Researcher: The target is Bdm, the biofilm-dependent modulation protein, and the site is a mostly helical surface where nonpolar side chains lie among charged ones. The binder is an antibody Fv, numbered sequentially along each chain.

Target: MFTYYSANTSTAQPALVHAIEQGLRAERGAVTEDDILMELTKWVEATDNDILSDIYQQTINYVVSGQHASL

Starting design: VH: EVQLVESGGGLVQPGGSLRLSCAASGFDLSKKWMDWVRQAPGKGLEWVADVRDKLDITIYNQRFKGRFTLSVDRSKNTLYLQMNSLRAEDTAVYYCARTNVFFLAFDYWGQGTLVTVSS VL: DIQMTQSPSSLSASVGDRVTITCKASQDIRKDLAWYQQKPGKAPKLLIYSASTLQTGVPSRFSGSGSGTDFTLTISSLQPEDFATYYCQQKTFSSVTFGQGTKVEIK

Here is the predicted structure of the unmutated complex.
Amino acid sequence: MFTYYSANTSTAQPALVHAIEQGLRAERGAVTEDDILMELTKWVEATDNDILSDIYQQTINYVVSGQHASL
Amino acid sequence: EVQLVESGGGLVQPGGSLRLSCAASGFDLSKKWMDWVRQAPGKGLEWVADVRDKLDITIYNQRFKGRFTLSVDRSKNTLYLQMNSLRAEDTAVYYCARTNVFFLAFDYWGQGTLVTVSS
Amino acid sequence: DIQMTQSPSSLSASVGDRVTITCKASQDIRKDLAWYQQKPGKAPKLLIYSASTLQTGVPSRFSGSGSGTDFTLTISSLQPEDFATYYCQQKTFSSVTFGQGTKVEIK
């Protein structure tokens, strides 16, 4: 389902994106990259944990970088 | 109490520049999804751009292609809209707004500041 | 971009009337739709988010419905303070679009 770059990234970001995608798909059916980015944005705003917030932010940047690289 | 106060509007000639300010109180602006929305006289609402300062992400309505720039001054809890190469069609009231990311909607708005671009 | 089309552009109604405004999205936006009320010289005010959830402090005569592409704002019994312009809005990670507005005027 995902069509983004994974070059130079750890396997953690692709795995997190996949887990989010699977969770959203179970809830909503069709899932887009915009949906994944929105979910991560909600997680950043909901967490008080700076380490988790940074992980979520890095994952957002990973997904956005894949979008821009496909241009 | 959440408040947003815009300033910096006024009369400017075509081709000119203007910087709008949005001073926030009652919350940390850098941790929120902040937007500019404009409204030409007698017309509807048009989204200009937003910034998620904590994420270092700014997204612009492509209609304003390269002419408008958002920035945040965290020490002043203030959002700026730098507008360059202004045209008559940019005449509008400019609103600062805060996005509630869970609602996907603007839960707080400023009073707006009027920009008039006229020869 | 997702286009939002409201109808009607304006309507005239009397106090006590049931008013219905529609909003159509050019693609499926699920329930990610908000409604705003705007009075002359004032900023918009959020009425409804997530298509049908009333914002705090909004009177129960306002209701929203729909999902996917077709959405409706209903005022069950119009009050004098409800004469205003109403906008629908969608928001995604990369885009925000408003409908063109519906002006509700006193008959």
């Amino acid at each position: 389902m995902f069509t983004y770059y994974s070059a130079n990234t750890s396997t953690a970001q692709p795995a997190l994106v996949h887990a989010i995608e699977q969770g959203l798909r179970a809830e909503r059916g069709a899932v887009t990259e915009d949906d994944i980015l929105m979910e991560l944005t909600k997680w950043v705003e909901a967490t008080d944990n700076d380490i988790l917030s940074d992980i979520y932010q890095q994952t957002i940047n990973y997904v956005v970088s894949g979008q821009h690289a496909s241009l | 109490e959440v408040q947003l106060v815009e300033s910096g509007g006024g009369l400017v000639q075509p081709g000119g520049s203007l910087r709008l300010s949005c001073a926030a109180s009652g919350f940390d602006l850098s941790k929120k999804w902040m937007d500019w929305v404009r409204q030409a006289p007698g017309k509807g609402l048009e989204w200009v751009a937003d910034v998620r300062d904590k994420l270092d992400i700014t997204i612009y309505n492509q209609r304003f292609k390269g002419r408008f720039t958002l920035s945040v001054d965290r020490s002043k809890n203030t959002l700026y809209l730098q507008m360059n190469s202004l045209r008559a069609e940019d005449t509008a009231v400019y609103y600062c707004a805060r996005t509630n990311v869970f609602f996907l909607a603007f839960d707080y708005w400023g009073q707006g500041t009027l920009v008039t671009v006229s020869s | 971009d997702i286009q939002m089309t409201q109808s009607p552009s304006s309507l005239s109604a009397s106090v006590g009337d049931r008013v219905t405004i529609t909003c159509k999205a050019s693609q499926d936006i699920r329930k990610d739709l908000a409604w705003y009320q705007q009075k002359p010289g004032k900023a918009p005010k959020l009425l409804i988010y997530s298509a049908s959830t009333l914002q705090t402090g909004v009177p129960s005569r306002f209701s929203g419905s729909g999902s996917g592409t077709d959405f409706t704002l209903t005022i069950s019994s119009l009050q004098p303070e409800d004469f205003a312009t109403y906008y629908c809005q969608q928001k995604t990670f990369s885009s925000v679009t408003f409908g063109q507005g519906t002006k509700v005027e006193i008959k």

How does this Fv meet the site?

Modeller: Every structure and binding effect described here is computed, and none is measured. In VH, K32 forms a salt bridge with target E45, and W33 lies against target M38 and T41. In CDR-H2, K54 touches target V44, while L55 covers target V44, Q57 and I60. CDR-H3 sets V101 against target T41, K42 and E45, F102 against K42, and L104 against M38. In VL, R30 pairs with target D35, T92 touches target D34, and F93 rests on target L37, M38 and V64 while its backbone hydrogen-bonds to D34.

Researcher: What does VH L55I, in CDR-H2, do?

Modeller: It is predicted to be neutral, so the starting design remains the current lead. Isoleucine moves the side chain's branch closer to the backbone but meets the same target residues, V44, Q57 and I60. In this setting, the two nonpolar shapes appear interchangeable.

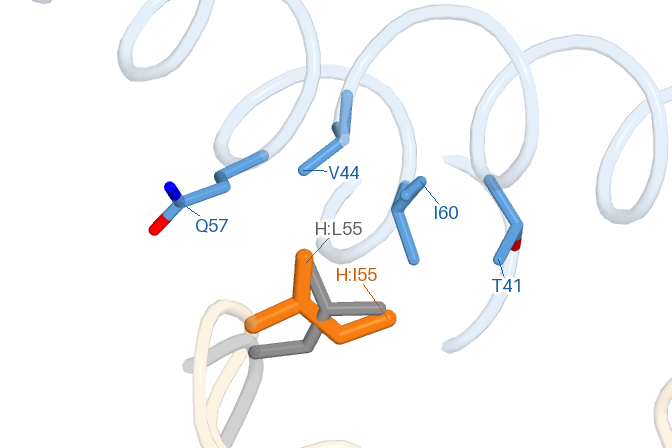
VH L55I near target V44, Q57 and I60, with the old side chain in gray, the new one in orange and target residues in blue. Throughout, dashed lines are the polar contacts of just the one model drawn; some don't hold up in repeat predictions, and the text doesn't count them.

Researcher: And VH V101L, in CDR-H3?

Modeller: Predicted affinity is lower. Leucine keeps valine's contacts with target T41, K42 and E45 and also reaches M38, so lost contact does not explain the result. The longer side chain may fit less comfortably against the helix.

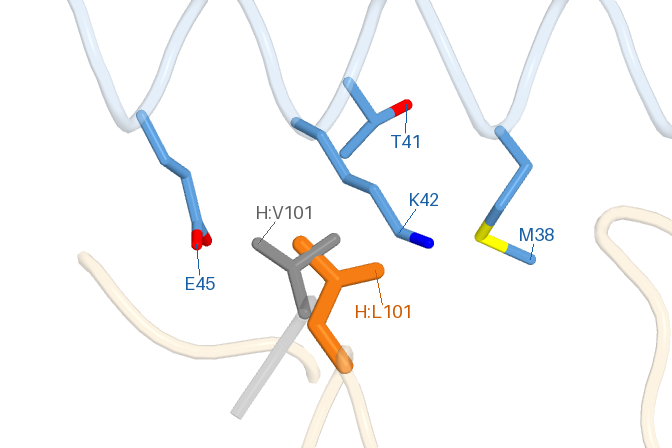
VH V101L with target M38, T41, K42 and E45.

Researcher: How does VL R30Y fare in CDR-L1?

Modeller: It is level with the current lead by the score. Arginine has a salt bridge to target D35 and a hydrogen bond to the backbone of target A30, but it also lies against target R28, another positive charge. Tyrosine keeps only the R28 contact, and VL D32 gains a salt bridge to that residue. VL F93 also trades its backbone hydrogen bond to target D34 for packing. The lost bonds may be offset by the better charge arrangement around R28.

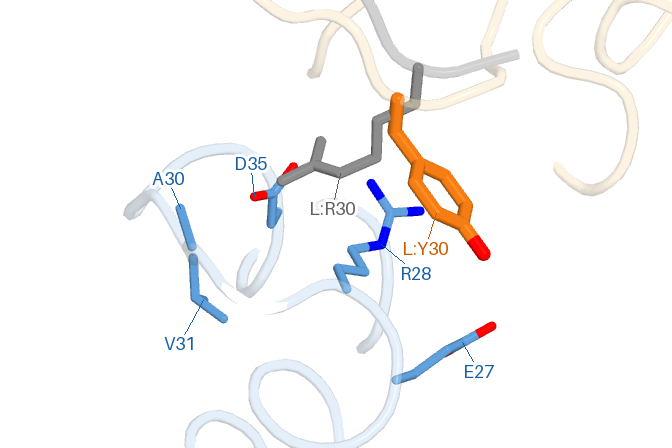
VL R30Y with target R28, A30 and D35.

Researcher: What about VH K54V, in CDR-H2?

Modeller: Predicted affinity is essentially unchanged. Lysine leans on target V44, whereas the shorter valine only grazes target Q57. Neither the positive charge nor that V44 contact seems essential.

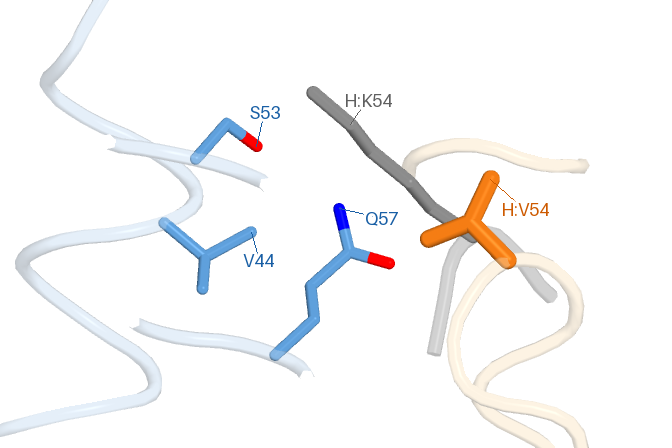
VH K54V with target V44, S53 and Q57.

Researcher: What comes of VL S94Q, in CDR-L3?

Modeller: This candidate matches the current lead in silico. Serine and glutamine each just brush target D34, so the longer polar side chain finds no new partner.

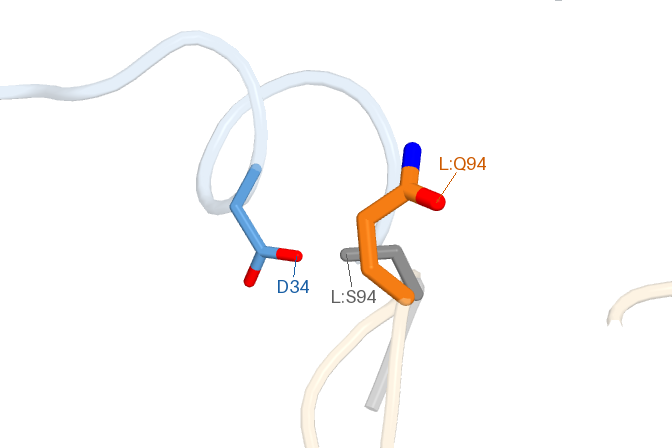
VL S94Q with target D34.

Researcher: How does VH L55T compare?

Modeller: It is predicted to bind about as tightly. The smaller, more polar threonine keeps target Q57 but lets go of V44 and I60. Meanwhile VH I57 reaches target V64 and VL F93 reaches target I60, so other nonpolar side chains may compensate.

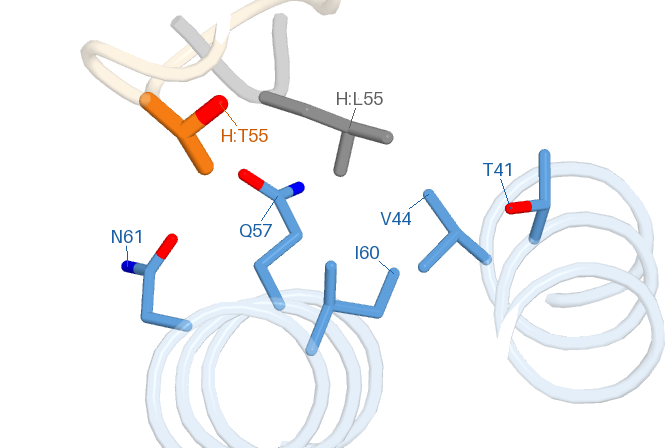
VH L55T with target V44, Q57 and I60.

Researcher: And VH V101H?

Modeller: That underperforms in silico. Histidine touches only target E45, giving up valine's contacts with T41 and K42. Taken with the leucine result, this suggests that the position suits a compact side chain, since both larger replacements fare worse despite their different chemistry.

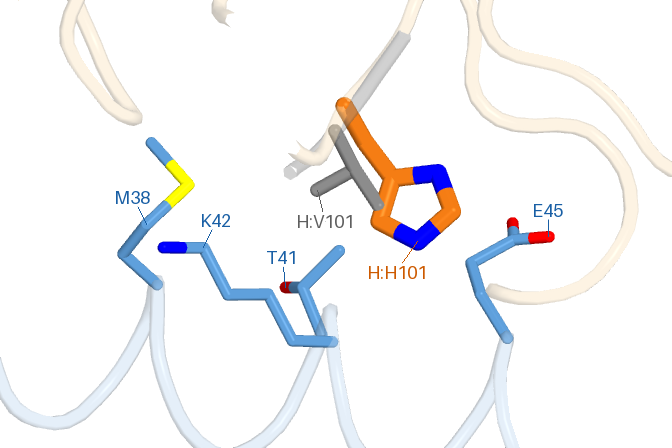
VH V101H with target T41, K42 and E45.

Researcher: What happens with VH R52H, in CDR-H2?

Modeller: The candidate is predicted to bind more tightly and becomes the current lead. Arginine has no stable contact with the target, while histidine hydrogen-bonds to target E45, already the partner of VH K32. The shorter side chain plausibly places a donor where the carboxylate can use it.

The surroundings shift too. VH W33 loses target M38, VH V101 exchanges target T41 for M38, and VL F93 packs against target D34 instead of bonding to it through the backbone. The new E45 bond is the likeliest reason for the gain, though these shifts may contribute.

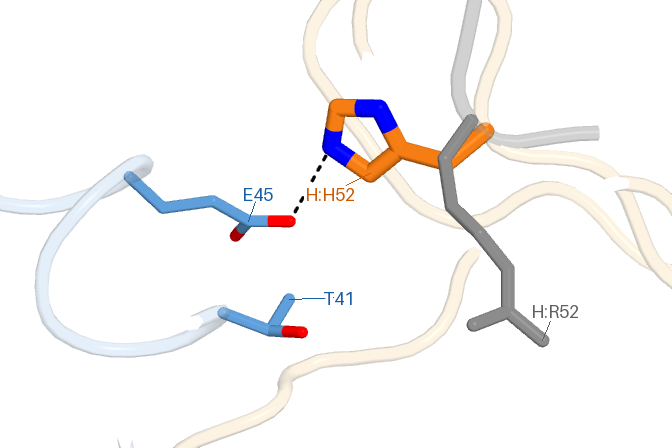
VH R52H with target T41 and E45.

Researcher: With VH H52 carried forward, what does VH L104K do in CDR-H3?

Modeller: It is predicted to be deleterious. Lysine still touches target M38, as leucine does, but brings a positive charge near target R28. VH V101 moves from target M38 back to T41. At target D34, VL F93 swaps packing for a backbone hydrogen bond, and VL S94 loses a hydrogen bond it makes in the current lead. Repulsion, along with a charged group beside methionine, probably accounts for the decline.

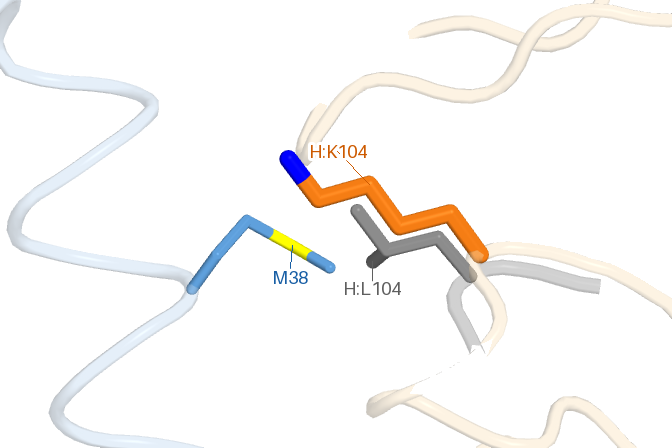
VH L104K with target M38.

Researcher: What about VL F93L, in CDR-L3?

Modeller: It is inferior by the score. Phenylalanine lies across target D34, L37 and M38. Leucine retains L37 and M38 but replaces the D34 packing with a backbone hydrogen bond. The broad aromatic ring seems to cover this stretch of helix better than a smaller aliphatic group.

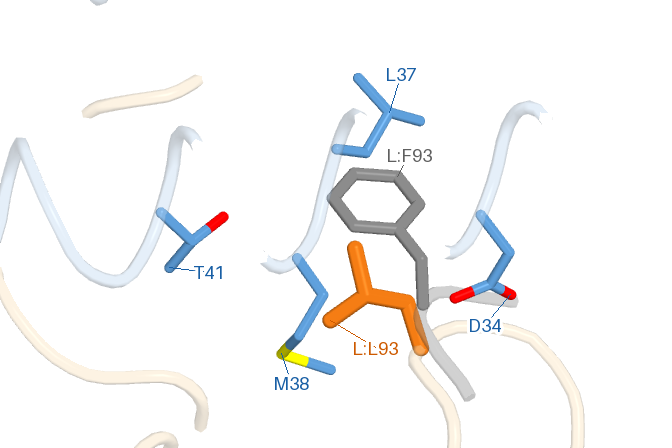
VL F93L with target D34, L37 and M38.

Researcher: VL R30G removes a side chain altogether. What follows?

Modeller: The edit is predicted to be neutral. Glycine makes no lasting target contact, so the salt bridge to target D35 disappears together with the like-charge contact at target R28. As with tyrosine, VL D32 then pairs with R28. Both variants suggest that the arginine's benefits come with offsetting costs.

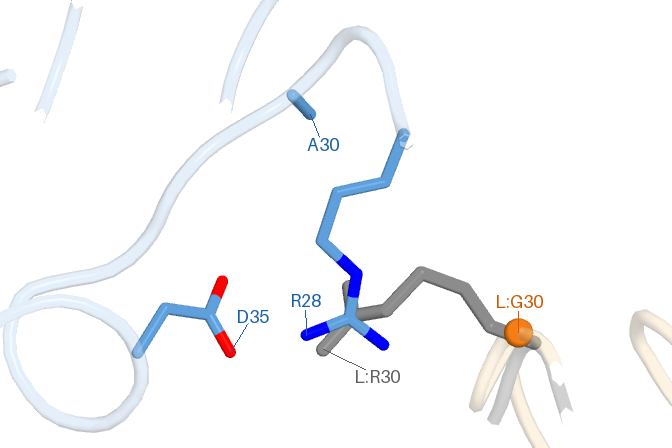
VL R30G with target R28, A30 and D35.

Researcher: How does VH L55I fare on the current lead, which has VH H52?

Modeller: Predicted affinity is higher, and VH R52H + VH L55I becomes the current lead. Leucine touches target V44, Q57 and I60, while isoleucine keeps just the nonpolar pair, V44 and I60. No contact is gained, so the contacts alone do not explain the improvement. Because the same edit is neutral in the starting design, H52 may seat the loop in a way that suits isoleucine's shape.

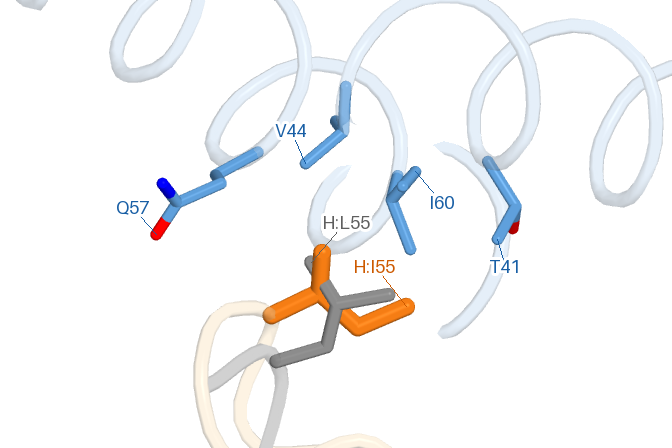
VH L55I with target V44, Q57 and I60.

Researcher: With both edits in place, what does VH F102Y do in CDR-H3?

Modeller: The score does not separate it from the current lead. Either ring rests against target K42, and tyrosine's hydroxyl adds no bond. The shared ring appears to supply the contact.

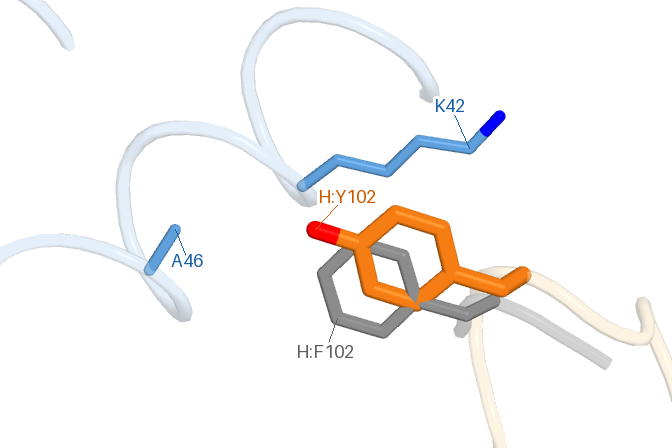
VH F102Y with target K42 and A46.

Researcher: And VL K31S, in CDR-L1?

Modeller: Predicted binding stays about the same. Neither lysine nor serine engages the target consistently, which fits the lack of effect from removing this charge.

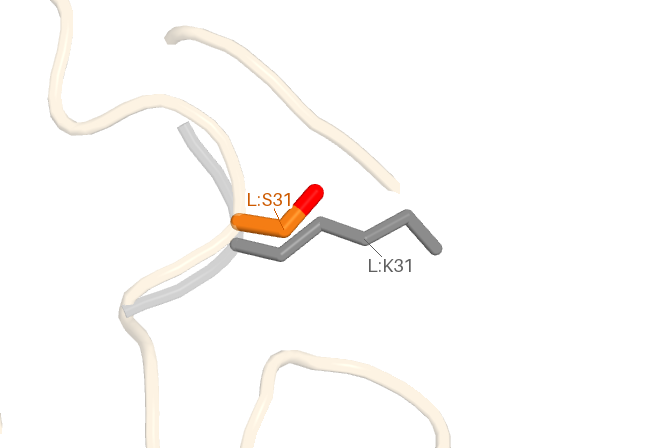
VL K31S, with no target residue near enough to be drawn.

Researcher: What does VH L104K do alongside VH H52 and I55?

Modeller: This candidate is predicted to bind more weakly. Lysine again keeps the contact with target M38 while sitting close to target R28. VH K54 gains a backbone hydrogen bond to target Q57, but VH V101 loses M38, and target D34 loses both a hydrogen bond from VL T92 and packing from VL F93. A penalty in both backgrounds supports the inference that positive charge is unwelcome here.

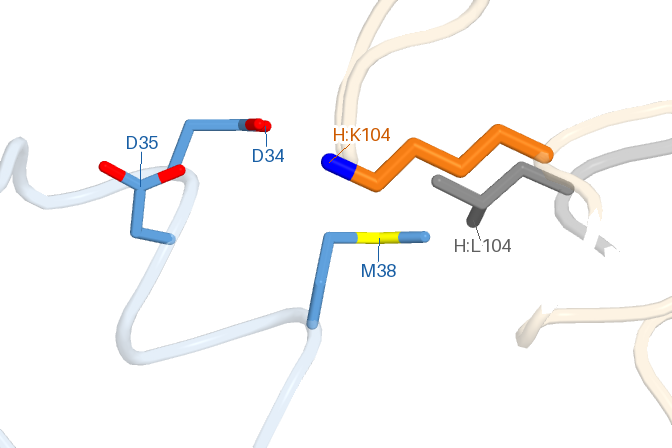
VH L104K with target D34, D35 and M38.

Researcher: How does VH K31R, in CDR-H1, compare?

Modeller: It performs on a par with the current lead in silico and is not carried forward. Lysine only skims target E45, whereas arginine hydrogen-bonds to the backbone of target T47. VH H52 also gains packing against E45, and VH I55 a backbone hydrogen bond to target Q57. Why these additions bring no benefit is unclear from the contacts.

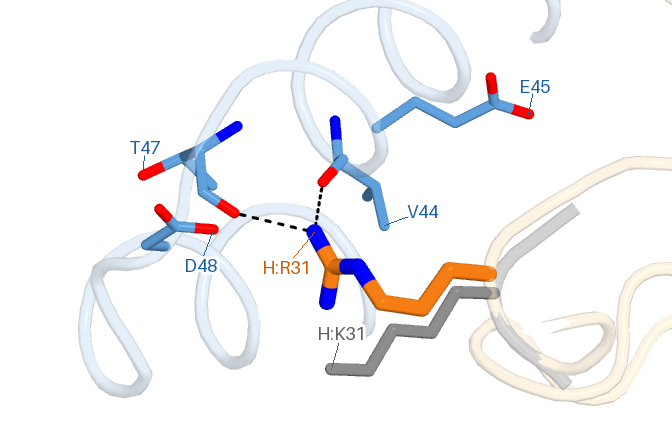
VH K31R with target E45 and T47.

Researcher: Which design is best overall?

Modeller: The one carrying VH R52H + VH L55I. It is far superior to the starting design by the score, and its interface is predicted with moderate confidence.

Final design: VH: EVQLVESGGGLVQPGGSLRLSCAASGFDLSKKWMDWVRQAPGKGLEWVADVHDKIDITIYNQRFKGRFTLSVDRSKNTLYLQMNSLRAEDTAVYYCARTNVFFLAFDYWGQGTLVTVSS VL: DIQMTQSPSSLSASVGDRVTITCKASQDIRKDLAWYQQKPGKAPKLLIYSASTLQTGVPSRFSGSGSGTDFTLTISSLQPEDFATYYCQQKTFSSVTFGQGTKVEIK

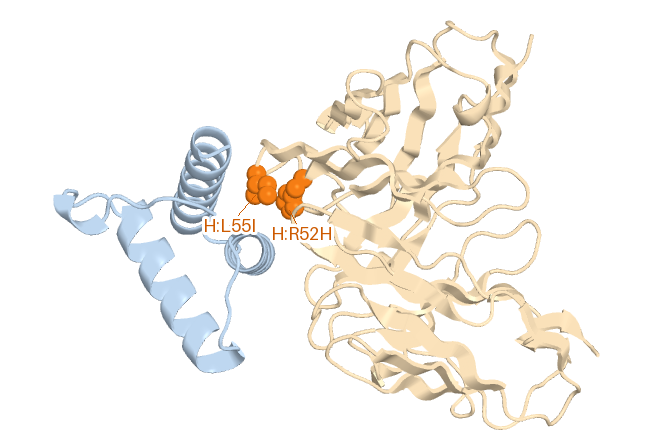
The whole final complex, with the target in pale blue, the binder in pale orange and the side chains changed by VH R52H + VH L55I as orange spheres.

Researcher: So what does this target want from a binder?

Modeller: The predictions favor polar partners for its acidic residues and well-fitted nonpolar side chains along its helices. Target E45 takes a salt bridge from VH K32 and a hydrogen bond from VH H52, where histidine is preferred to arginine. Target D34 takes hydrogen bonds from VL T92 and S94 in the final model.

For packing, they favor an aromatic ring at VL 93 over target D34, L37 and M38, a compact valine at VH 101 against M38, K42 and E45, and an uncharged leucine at VH 104 on M38. With H52 present, isoleucine is preferred to leucine at VH 55, against target V44 and I60. VH W33 on target T41 and VH I57 on target I60 add to this surface, though neither is varied, and either phenylalanine or tyrosine serves at VH 102 against target K42.

VH 31 and 54 and VL 30, 31 and 94 tolerate the replacements tried. The changes to avoid, by these predictions, are a bulkier residue at VH 101, a positive charge at VH 104 near target R28, and loss of the ring at VL 93.